Fitting a nanobody to a helical transcriptional regulator

A surface that mixes greasy side chains, positive charges and exposed backbone poses an awkward chemical problem: a binder has to cover the nonpolar parts without burying polar groups that have no partner. Here that surface is a largely helical site on a transcriptional regulator from an unclassified Bacteroidota bacterium, possibly one domain of a longer protein. Every structure and binding effect below is a computational prediction, with no experimental measurement behind it.

Target: MEDTQQEVEFSGPYESAFDVLEDPDRTANLKVRSKLMRRLDDYLREEGLTQEEAADRLNVPQSRISFLVNGKISKFTIDYLLNMCTRAGIEVDVTFRGSRAADPPQ

Starting nanobody: QVQLQESGGGLVQAGGSLRLSCAVSGISVYMRFNYWYRQAPGKQRELVAIILDDGTTYYADSAKGRFTISRDNTKNTVYLQMDNLKPEDTAVYYCNAQRFDTQYWGQGTQVTVSS

Computed backbone of the complex, before any changes:
């Protein structure tokens, strides 16, 4: 039997904590980085890798593994994270939620 | 395993100040996103302040100029300094820490501002 914390509703226009920045370009970028970082962190735990082993496998300095496991989003670009995913054998697919845009490009 | 505990709430007269603390365990506050939210009776929880992993801060319009979010990495603690308090600031204040896209919540501390 598991005690599940009740989800908290938020008032206002913000669906994500990143949305409070009121910078849509930065927010979209941070959301993608956080998802990639979470997937890579899950990979490291699933594989049981030490940070040294992860650095070797992903061909990055060990400091980058330390930044990853500590959630240091500002230390990464999307490009850097995608390269790490490729080296881990993680296939990244991009999907889109339904756009609310009234005028999609034709 | 991640735990957040707020403290420092209480009763204060309008125009007064309080400093809220959020003791964090299970993750480091260093270079992470940390948040303060509040929830007044019968209202939805709303964002008050955020501190980014690089130390940049942002504030809701209602808090700008009066509240200051900060953190102390050696104590693994996040603070909200609240100055020039108003009755509409009366709420339960919650701290939040974010690791990747996962958020962790504290239990909240009551702030009551009398007119």
């Amino acid at each position: 039997m598991e005690d599940t914390q009740q989800e908290v509703e938020f008032s206002g226009p913000y669906e994500s904590a990143f949305d409070v920045l009121e910078d849509p370009d930065r927010t979209a970028n941070l959301k993608v980085r956080s998802k990639l970082m979470r997937r890579l962190d899950d990979y490291l735990r699933e594989e049981g890798l030490t940070q040294e082993e992860a650095a070797d496998r992903l061909n990055v300095p060990q400091s980058r593994i330390s930044f990853l496991v500590n959630g240091k989003i500002s230390k990464f670009t999307i490009d850097y994270l995608l390269n790490m995913c490729t080296r881990a054998g993680i296939e990244v697919d991009v999907t889109f939620r339904g756009s609310r845009a009234a005028d999609p490009p034709q | 395993q991640v735990q957040l505990q707020e403290s420092g709430g209480g009763l204060v007269q309008a125009g007064g100040s309080l400093r809220l603390s959020c003791a964090v365990s299970g993750i480091s506050v260093y270079m992470r996103f940390n948040y303060w939210y509040r929830q007044a009776p019968g209202k939805q929880r709303e964002l008050v302040a955020i501190i980014l992993d690089d130390g940049t801060t942002y504030y809701a319009d209602s808090a700008k100029g009066r509240f200051t979010i900060s953190r102390d990495n050696t104590k693994n603690t996040v603070y909200l300094q609240m100055d020039n308090l108003k009755p509409e600031d009366t709420a339960v204040y919650y701290c939040n820490a974010q690791r990747f896209d996962t958020q962790y919540w504290g239990q909240g501390t009551q702030v009551t501002v009398s007119s």

Numbering runs sequentially along each chain and follows no antibody scheme. Substitutions are always in the nanobody, and the parent is the best design so far. The starting nanobody has no reliable docking position.

Changing leucine 52 to methionine in CDR2 and phenylalanine 100 to lysine in CDR3 gives a poorer predicted binder. The mutant cannot be placed reliably either, so contacts offer no explanation, and the parent stays.

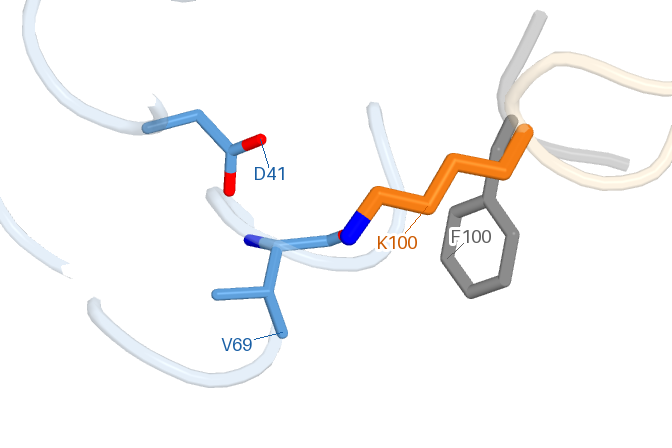
Phenylalanine 100 to lysine near target Asp41 and Val69, with the old binder laid onto the new pose; old side chains are gray, new ones orange and target residues blue. Here and below, any dashes link polar atoms that lie close in one sampled model; some don't hold up in repeat predictions, and the text doesn't count them.

Tyrosine 30 to serine, in CDR1, is predicted to improve binding. The nanobody now settles into a defined pose, with the backbone of Ser30 hydrogen bonding to target Lys72. Since the bond uses the main chain, the smaller side chain may simply let the loop approach. This mutant becomes the parent.

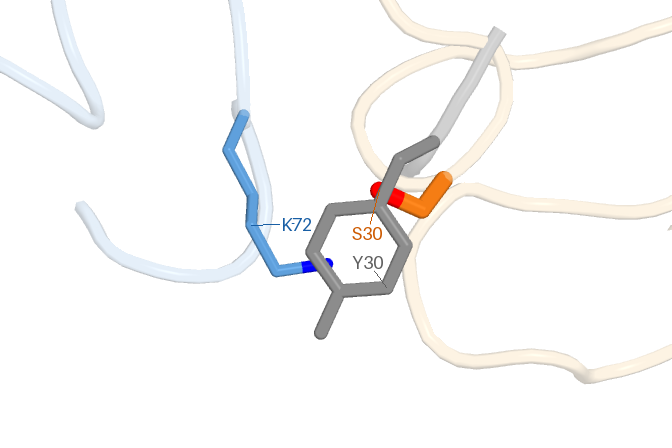
Tyrosine 30 to serine, with target Lys72.

Phenylalanine 100 to serine is expected to hurt badly. The parent's ring lies against target Met37, Arg38, Asp41 and Gly71, and without it the pose becomes uncertain again. Phe100 looks like an anchor in this parent, and it stays.

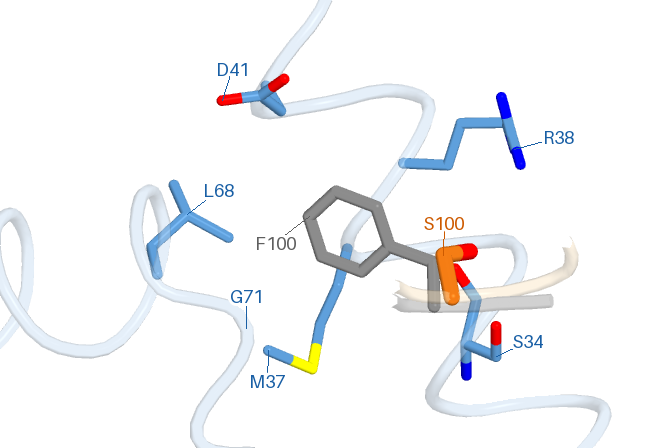
Phenylalanine 100 to serine, laid onto the earlier pose near target Met37, Arg38, Asp41 and Gly71.

Leucine 52 to glutamate with arginine 99 to asparagine makes a better predicted binder. Leu52 only grazes target Leu21 and Arg26, whereas Glu52 forms a salt bridge with that arginine. Asn99 has no stable contact, giving up Arg99's salt bridge to target Asp41 and hydrogen bond to the Val69 backbone, though the nanobody's Arg32 takes over the latter. The new charge pair plausibly offsets this and other losses, including the Ser30 bond, but neither substitution is tested alone. Both carry forward.

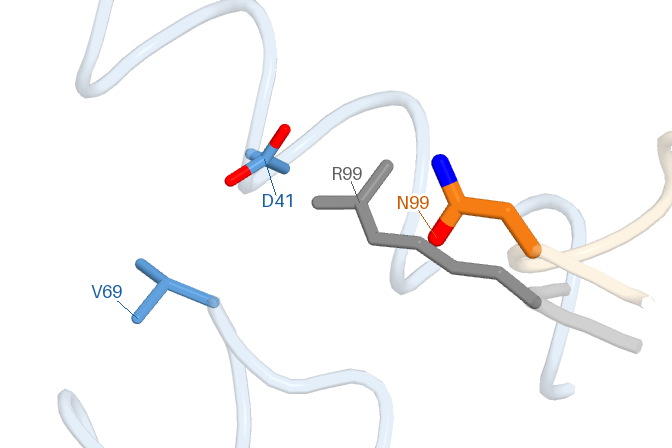
Arginine 99 to asparagine, with target Asp41 and Val69.

Together, serine 28 to alanine, tyrosine 35 to leucine and tyrosine 58 to histidine are expected to help. The sites themselves hardly explain why: position 28 still just brushes target Asn70, position 58 remains uninvolved, and Leu35 keeps target Ala17 but loses Val20. The benefit may lie in CDR3, where Gln98 gains a hydrogen bond to the target's Ala17 backbone, and Asp101 and Gln103 reach target Lys35 and Ser16. All three substitutions are kept.

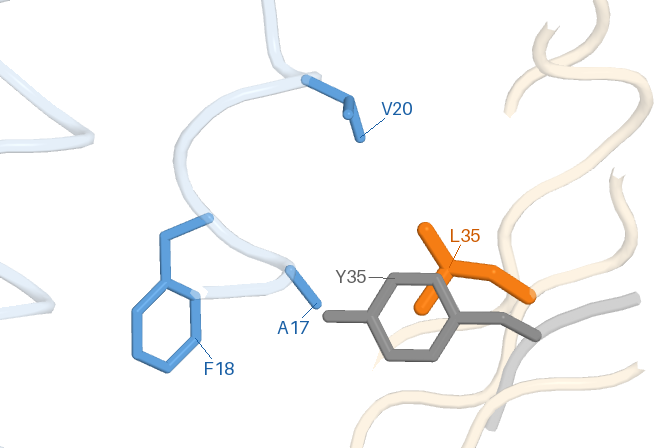
Tyrosine 35 to leucine, with target Ala17, Phe18 and Val20.

The mutant with arginine 32 to tyrosine, phenylalanine 100 to serine and aspartate 101 to alanine is a much poorer predicted binder. Tyr32 loses the arginine's hydrogen bonds to the target backbone at Val69 and Asn70, and Ala101 loses salt bridges to target Lys35 and Arg38. In a shifted pose, the Ser100 backbone bonds to target Ser34 and Arg38, apparently too little compensation. The parent stands.

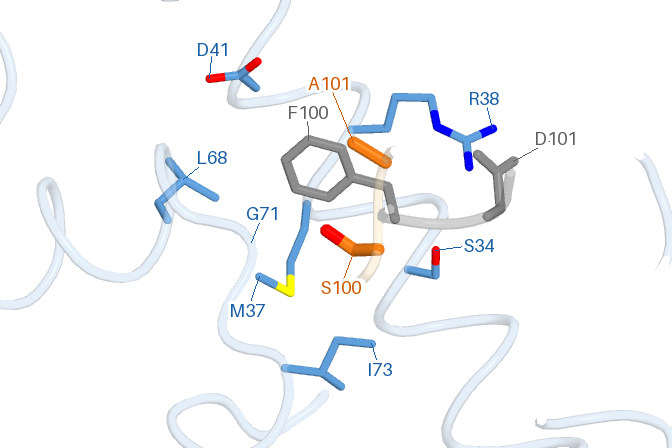
Phenylalanine 100 to serine and aspartate 101 to alanine, with target Ser34, Met37, Arg38 and Ile73.

Phenylalanine 100 to serine, now alone on this parent, is predicted to impair binding severely. The ring's packing gives way to glancing contact with target Ser34 and Arg38, and as the pose moves, the nanobody's Arg32 leaves target Asn70. Nothing seems to replace the buried aromatic surface, so Phe100 remains.

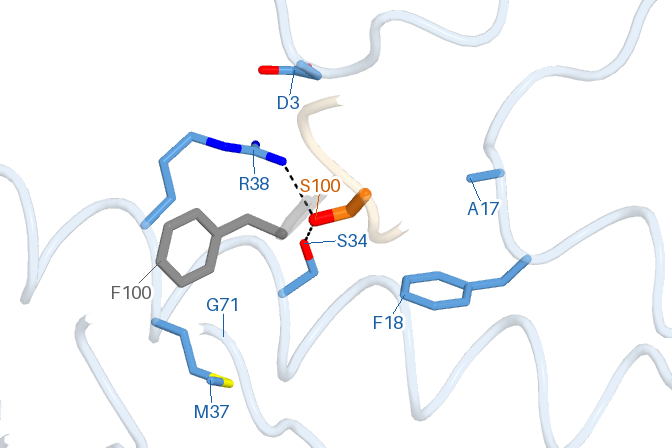
Phenylalanine 100 to serine, with target Ser34, Met37, Arg38 and Gly71.

Combining leucine 35 to phenylalanine, aspartate 101 to valine and tyrosine 104 to isoleucine is expected to hurt greatly. Phe35 still meets target Ala17, and position 104 has little contact to lose. Valine, however, cannot reproduce Asp101's salt bridges, and the shifted pose also breaks Gln98's bond to target Ala17. Lost charge pairing may contribute, though it is not isolated. The mutant is dropped.

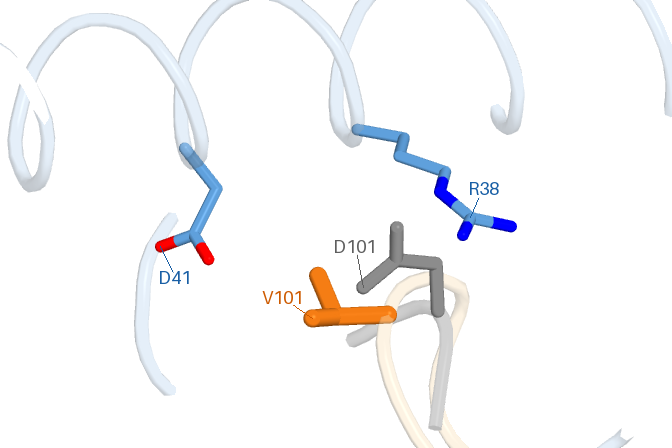
Aspartate 101 to valine near target Arg38 and Asp41, with the old binder laid onto the new pose.

Glutamine 103 to proline leaves predicted binding essentially unchanged. A hydrogen bond to the target's Tyr14 backbone and packing on Ser16 disappear, while the nanobody's Met31 and Leu35 pick up target Phe67 and Val20. The exchange appears even, and the parent keeps its glutamine.

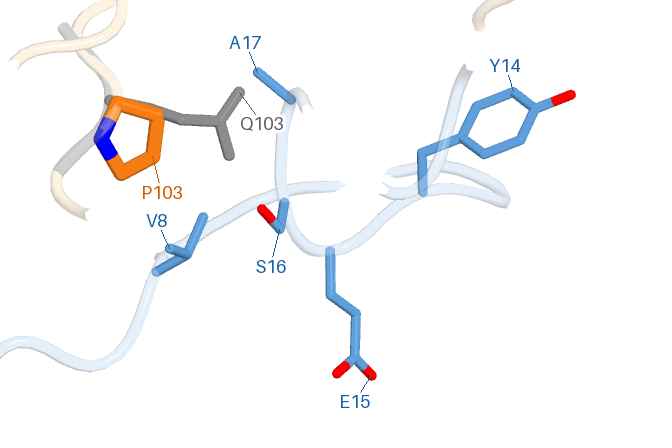
Glutamine 103 to proline, with target Tyr14 and Ser16.

Leucine 35 to tyrosine, glutamine 98 to leucine, phenylalanine 100 to serine and aspartate 101 to alanine are jointly predicted to improve binding. The pose shifts, and Tyr35 packs against target Ala17 and Val20 while supplying the hydrogen bond to the Ala17 backbone that Gln98 used to make. Leu98 covers a suitably hydrophobic patch of target Tyr14, Ala17 and Phe18. Ser100 nestles among target Ser34, Met37, Gly71 and Ile73, its backbone bonding to Tyr14, Arg38 and Gly71, and Ala101 rests on Arg38 without the old salt bridges.

The same serine and alanine appeared in a much poorer predicted binder earlier, so context matters. Perhaps small residues pay off only when Tyr35 and Leu98 seat the loop differently, though no single substitution can take the credit. This mutant becomes the parent.

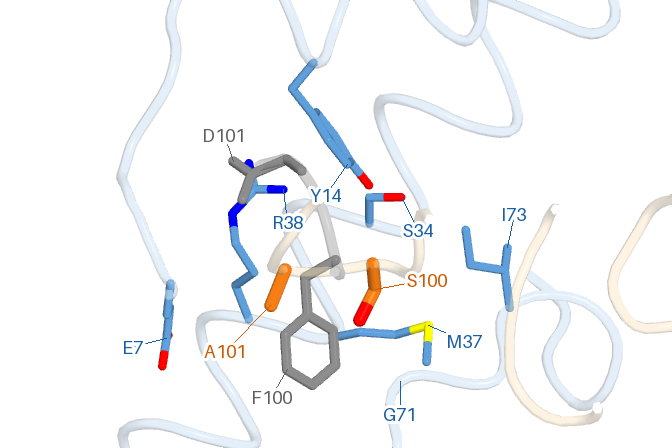
Phenylalanine 100 to serine and aspartate 101 to alanine, with target Tyr14, Ser34, Met37, Arg38, Gly71 and Ile73.

A far poorer predicted binder results from tyrosine 35 to valine, serine 100 to leucine, alanine 101 to proline and tyrosine 104 to aspartate. Val35 no longer reaches the target, and Asp104, like the tyrosine, makes no lasting contact. Leu100 and Pro101 merely skim target Phe10 and nearby surface in an altered pose, without Ser100's hydrogen bonds. Added bulk and a constrained backbone probably unseat the loop. None is retained.

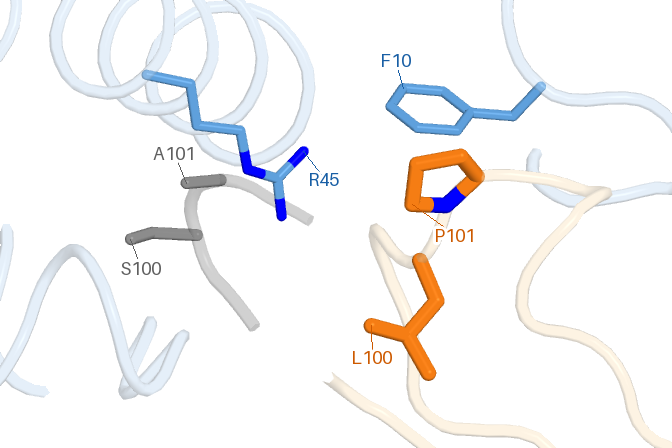
Serine 100 to leucine and alanine 101 to proline near target Phe10 and Arg45, with the old binder laid onto the new pose.

Histidine 58 to isoleucine is expected to hurt considerably. In this parent His58 lies against target Leu21, which isoleucine scarcely touches. The pose slips, and the nanobody's Ile50, Met31 and Phe33 lose target Leu21, Phe67 and Leu30, respectively. A flat ring may fit here better than a branched chain, and histidine stays.

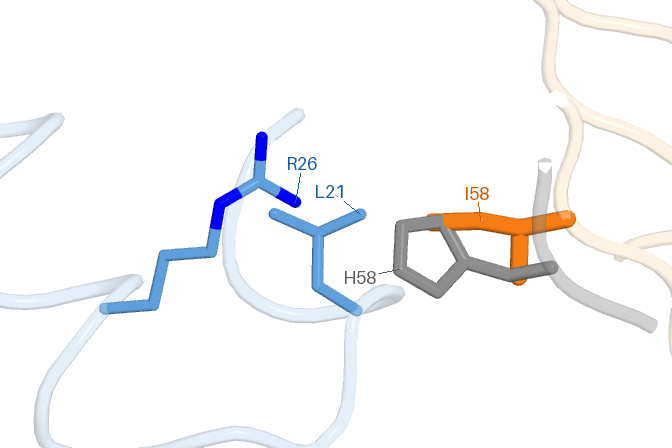
Histidine 58 to isoleucine, with target Leu21 and Arg26.

Asparagine 99 to glutamine with tyrosine 104 to arginine is predicted to impair binding sharply. Asn99 now hydrogen bonds to the target's Asn70 backbone and packs against Gly71; the longer glutamine does neither. Arg104 finds target Gln5, but the displaced nanobody loses Leu98's packing on target Phe18. Side-chain length at 99 may matter, although the pair leaves that open. The parent is unchanged.

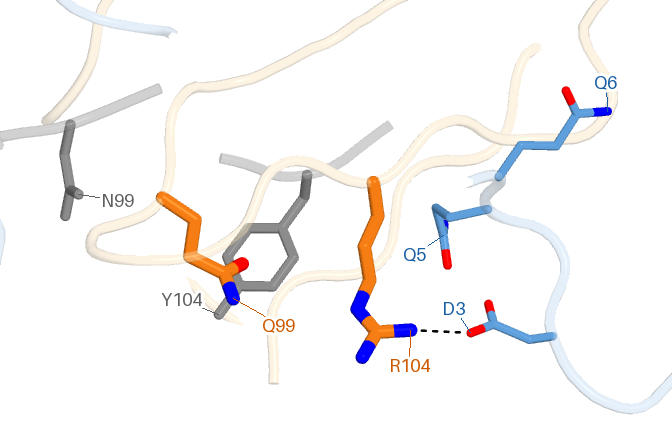
Asparagine 99 to glutamine and tyrosine 104 to arginine near target Asp3, Gln5 and Gln6, with the old binder laid onto the new pose.

With aspartate 54 to asparagine and tyrosine 104 to isoleucine, the mutant is a much poorer predicted binder. Asp54's packing on target Ser74 fades to a light touch, and Ile104 only brushes target Gln6. The pose moves, releasing Asn99 and Ser100 from target Asn70 and Gly71. The local changes do not readily explain so large an effect, and neither is kept.

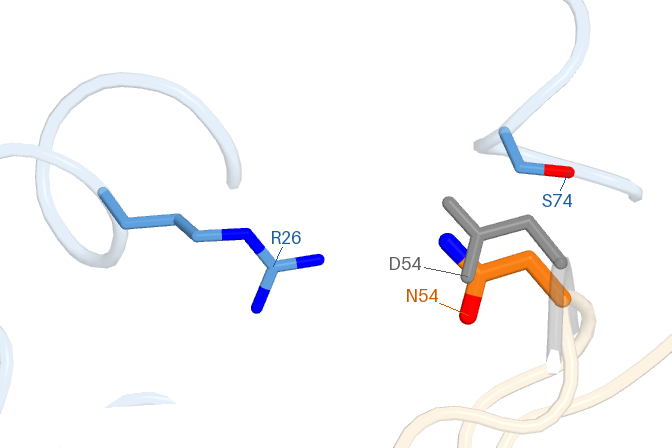
Aspartate 54 to asparagine, with target Arg26 and Ser74.

Methionine 31 to leucine, leucine 98 to phenylalanine and tyrosine 104 to threonine are together expected to hurt substantially. Leu31 keeps target Asn70 and Lys72 but loses Phe67, Phe98 touches the same residues as leucine, and Thr104 stays clear. The pose shifts and Ser100 lets go of target Gly71, despite a new salt bridge from Asp54 to target Arg26. The larger ring may wedge CDR3 outward, but that is not separately tested. The parent holds.

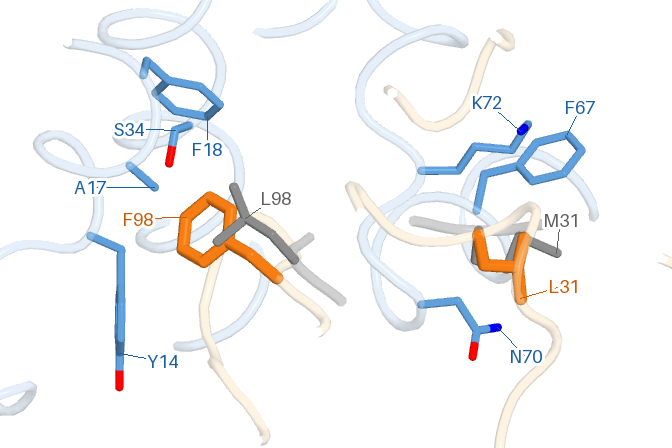
Methionine 31 to leucine and leucine 98 to phenylalanine, with target Tyr14, Ala17, Phe18, Phe67, Asn70 and Lys72.

Returning asparagine 99 to arginine is predicted to impair binding greatly. Arginine finds no stable partner, losing the contacts with target Asn70 and Gly71, and in the shifted pose Ser100 loses target Ser34, Met37 and its bond to Gly71. Taken with the glutamine mutant, this suggests that the reseated loop needs a short side chain at 99. Asparagine stays.

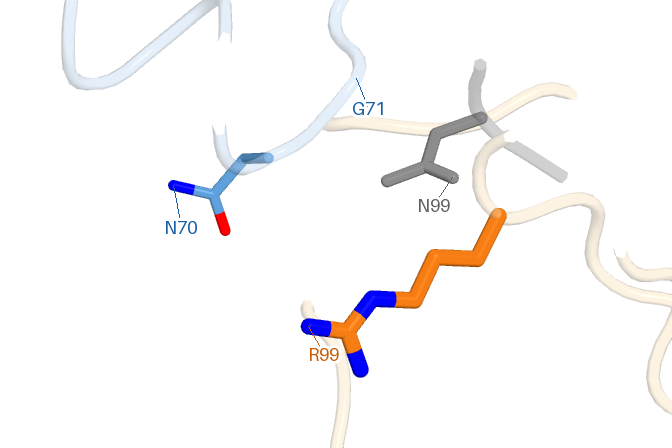
Asparagine 99 to arginine, with target Asn70 and Gly71.

The best design is therefore the mutant that brought together Tyr35, Leu98, Ser100 and Ala101, and it also inherits Ala28, Ser30, Glu52, His58 and Asn99. It is a far better predicted binder than the start, with moderate confidence in its modelled interface.

Final nanobody: QVQLQESGGGLVQAGGSLRLSCAVSGIAVSMRFNYWYRQAPGKQRELVAIIEDDGTTHYADSAKGRFTISRDNTKNTVYLQMDNLKPEDTAVYYCNALNSATQYWGQGTQVTVSS

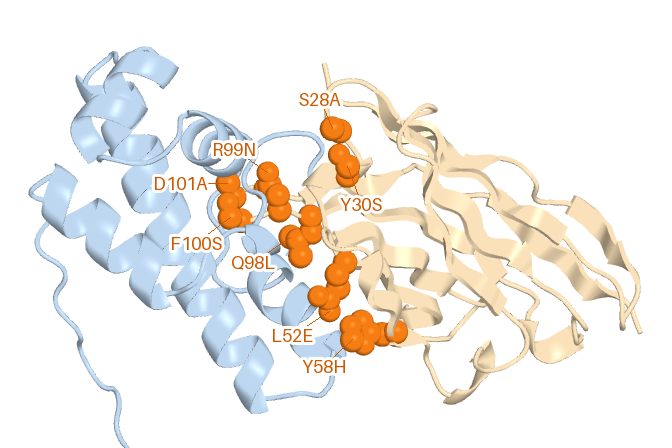
The final complex, with the target pale blue, the nanobody pale orange and side chains that differ from the start as orange spheres.

For this target, the predictions favor close nonpolar cover of Tyr14, Ala17, Phe18, Val20, Leu21 and Leu30. The nanobody supplies it with aromatic rings at 33 and 35, leucines at 47 and 98, isoleucine at 50 and histidine at 58, while the long, flexible Met31 reaches target Phe67. They also favor an acid at 52 opposite target Arg26, and polar partners for the target's Asn70 to Ser74 stretch: the Ser30 backbone, Asp53, a short amide at 99 and the Ser100 backbone, with Asp54 packed alongside.

In this pose, the predictions argue against arginine at 99 and isoleucine at 58 and, less directly, against enlarging residues 98 to 101. Small side chains at 100 and 101 are favored only in the company of Tyr35 and Leu98; in the earlier designs, the same region of the target prefers a phenylalanine at 100.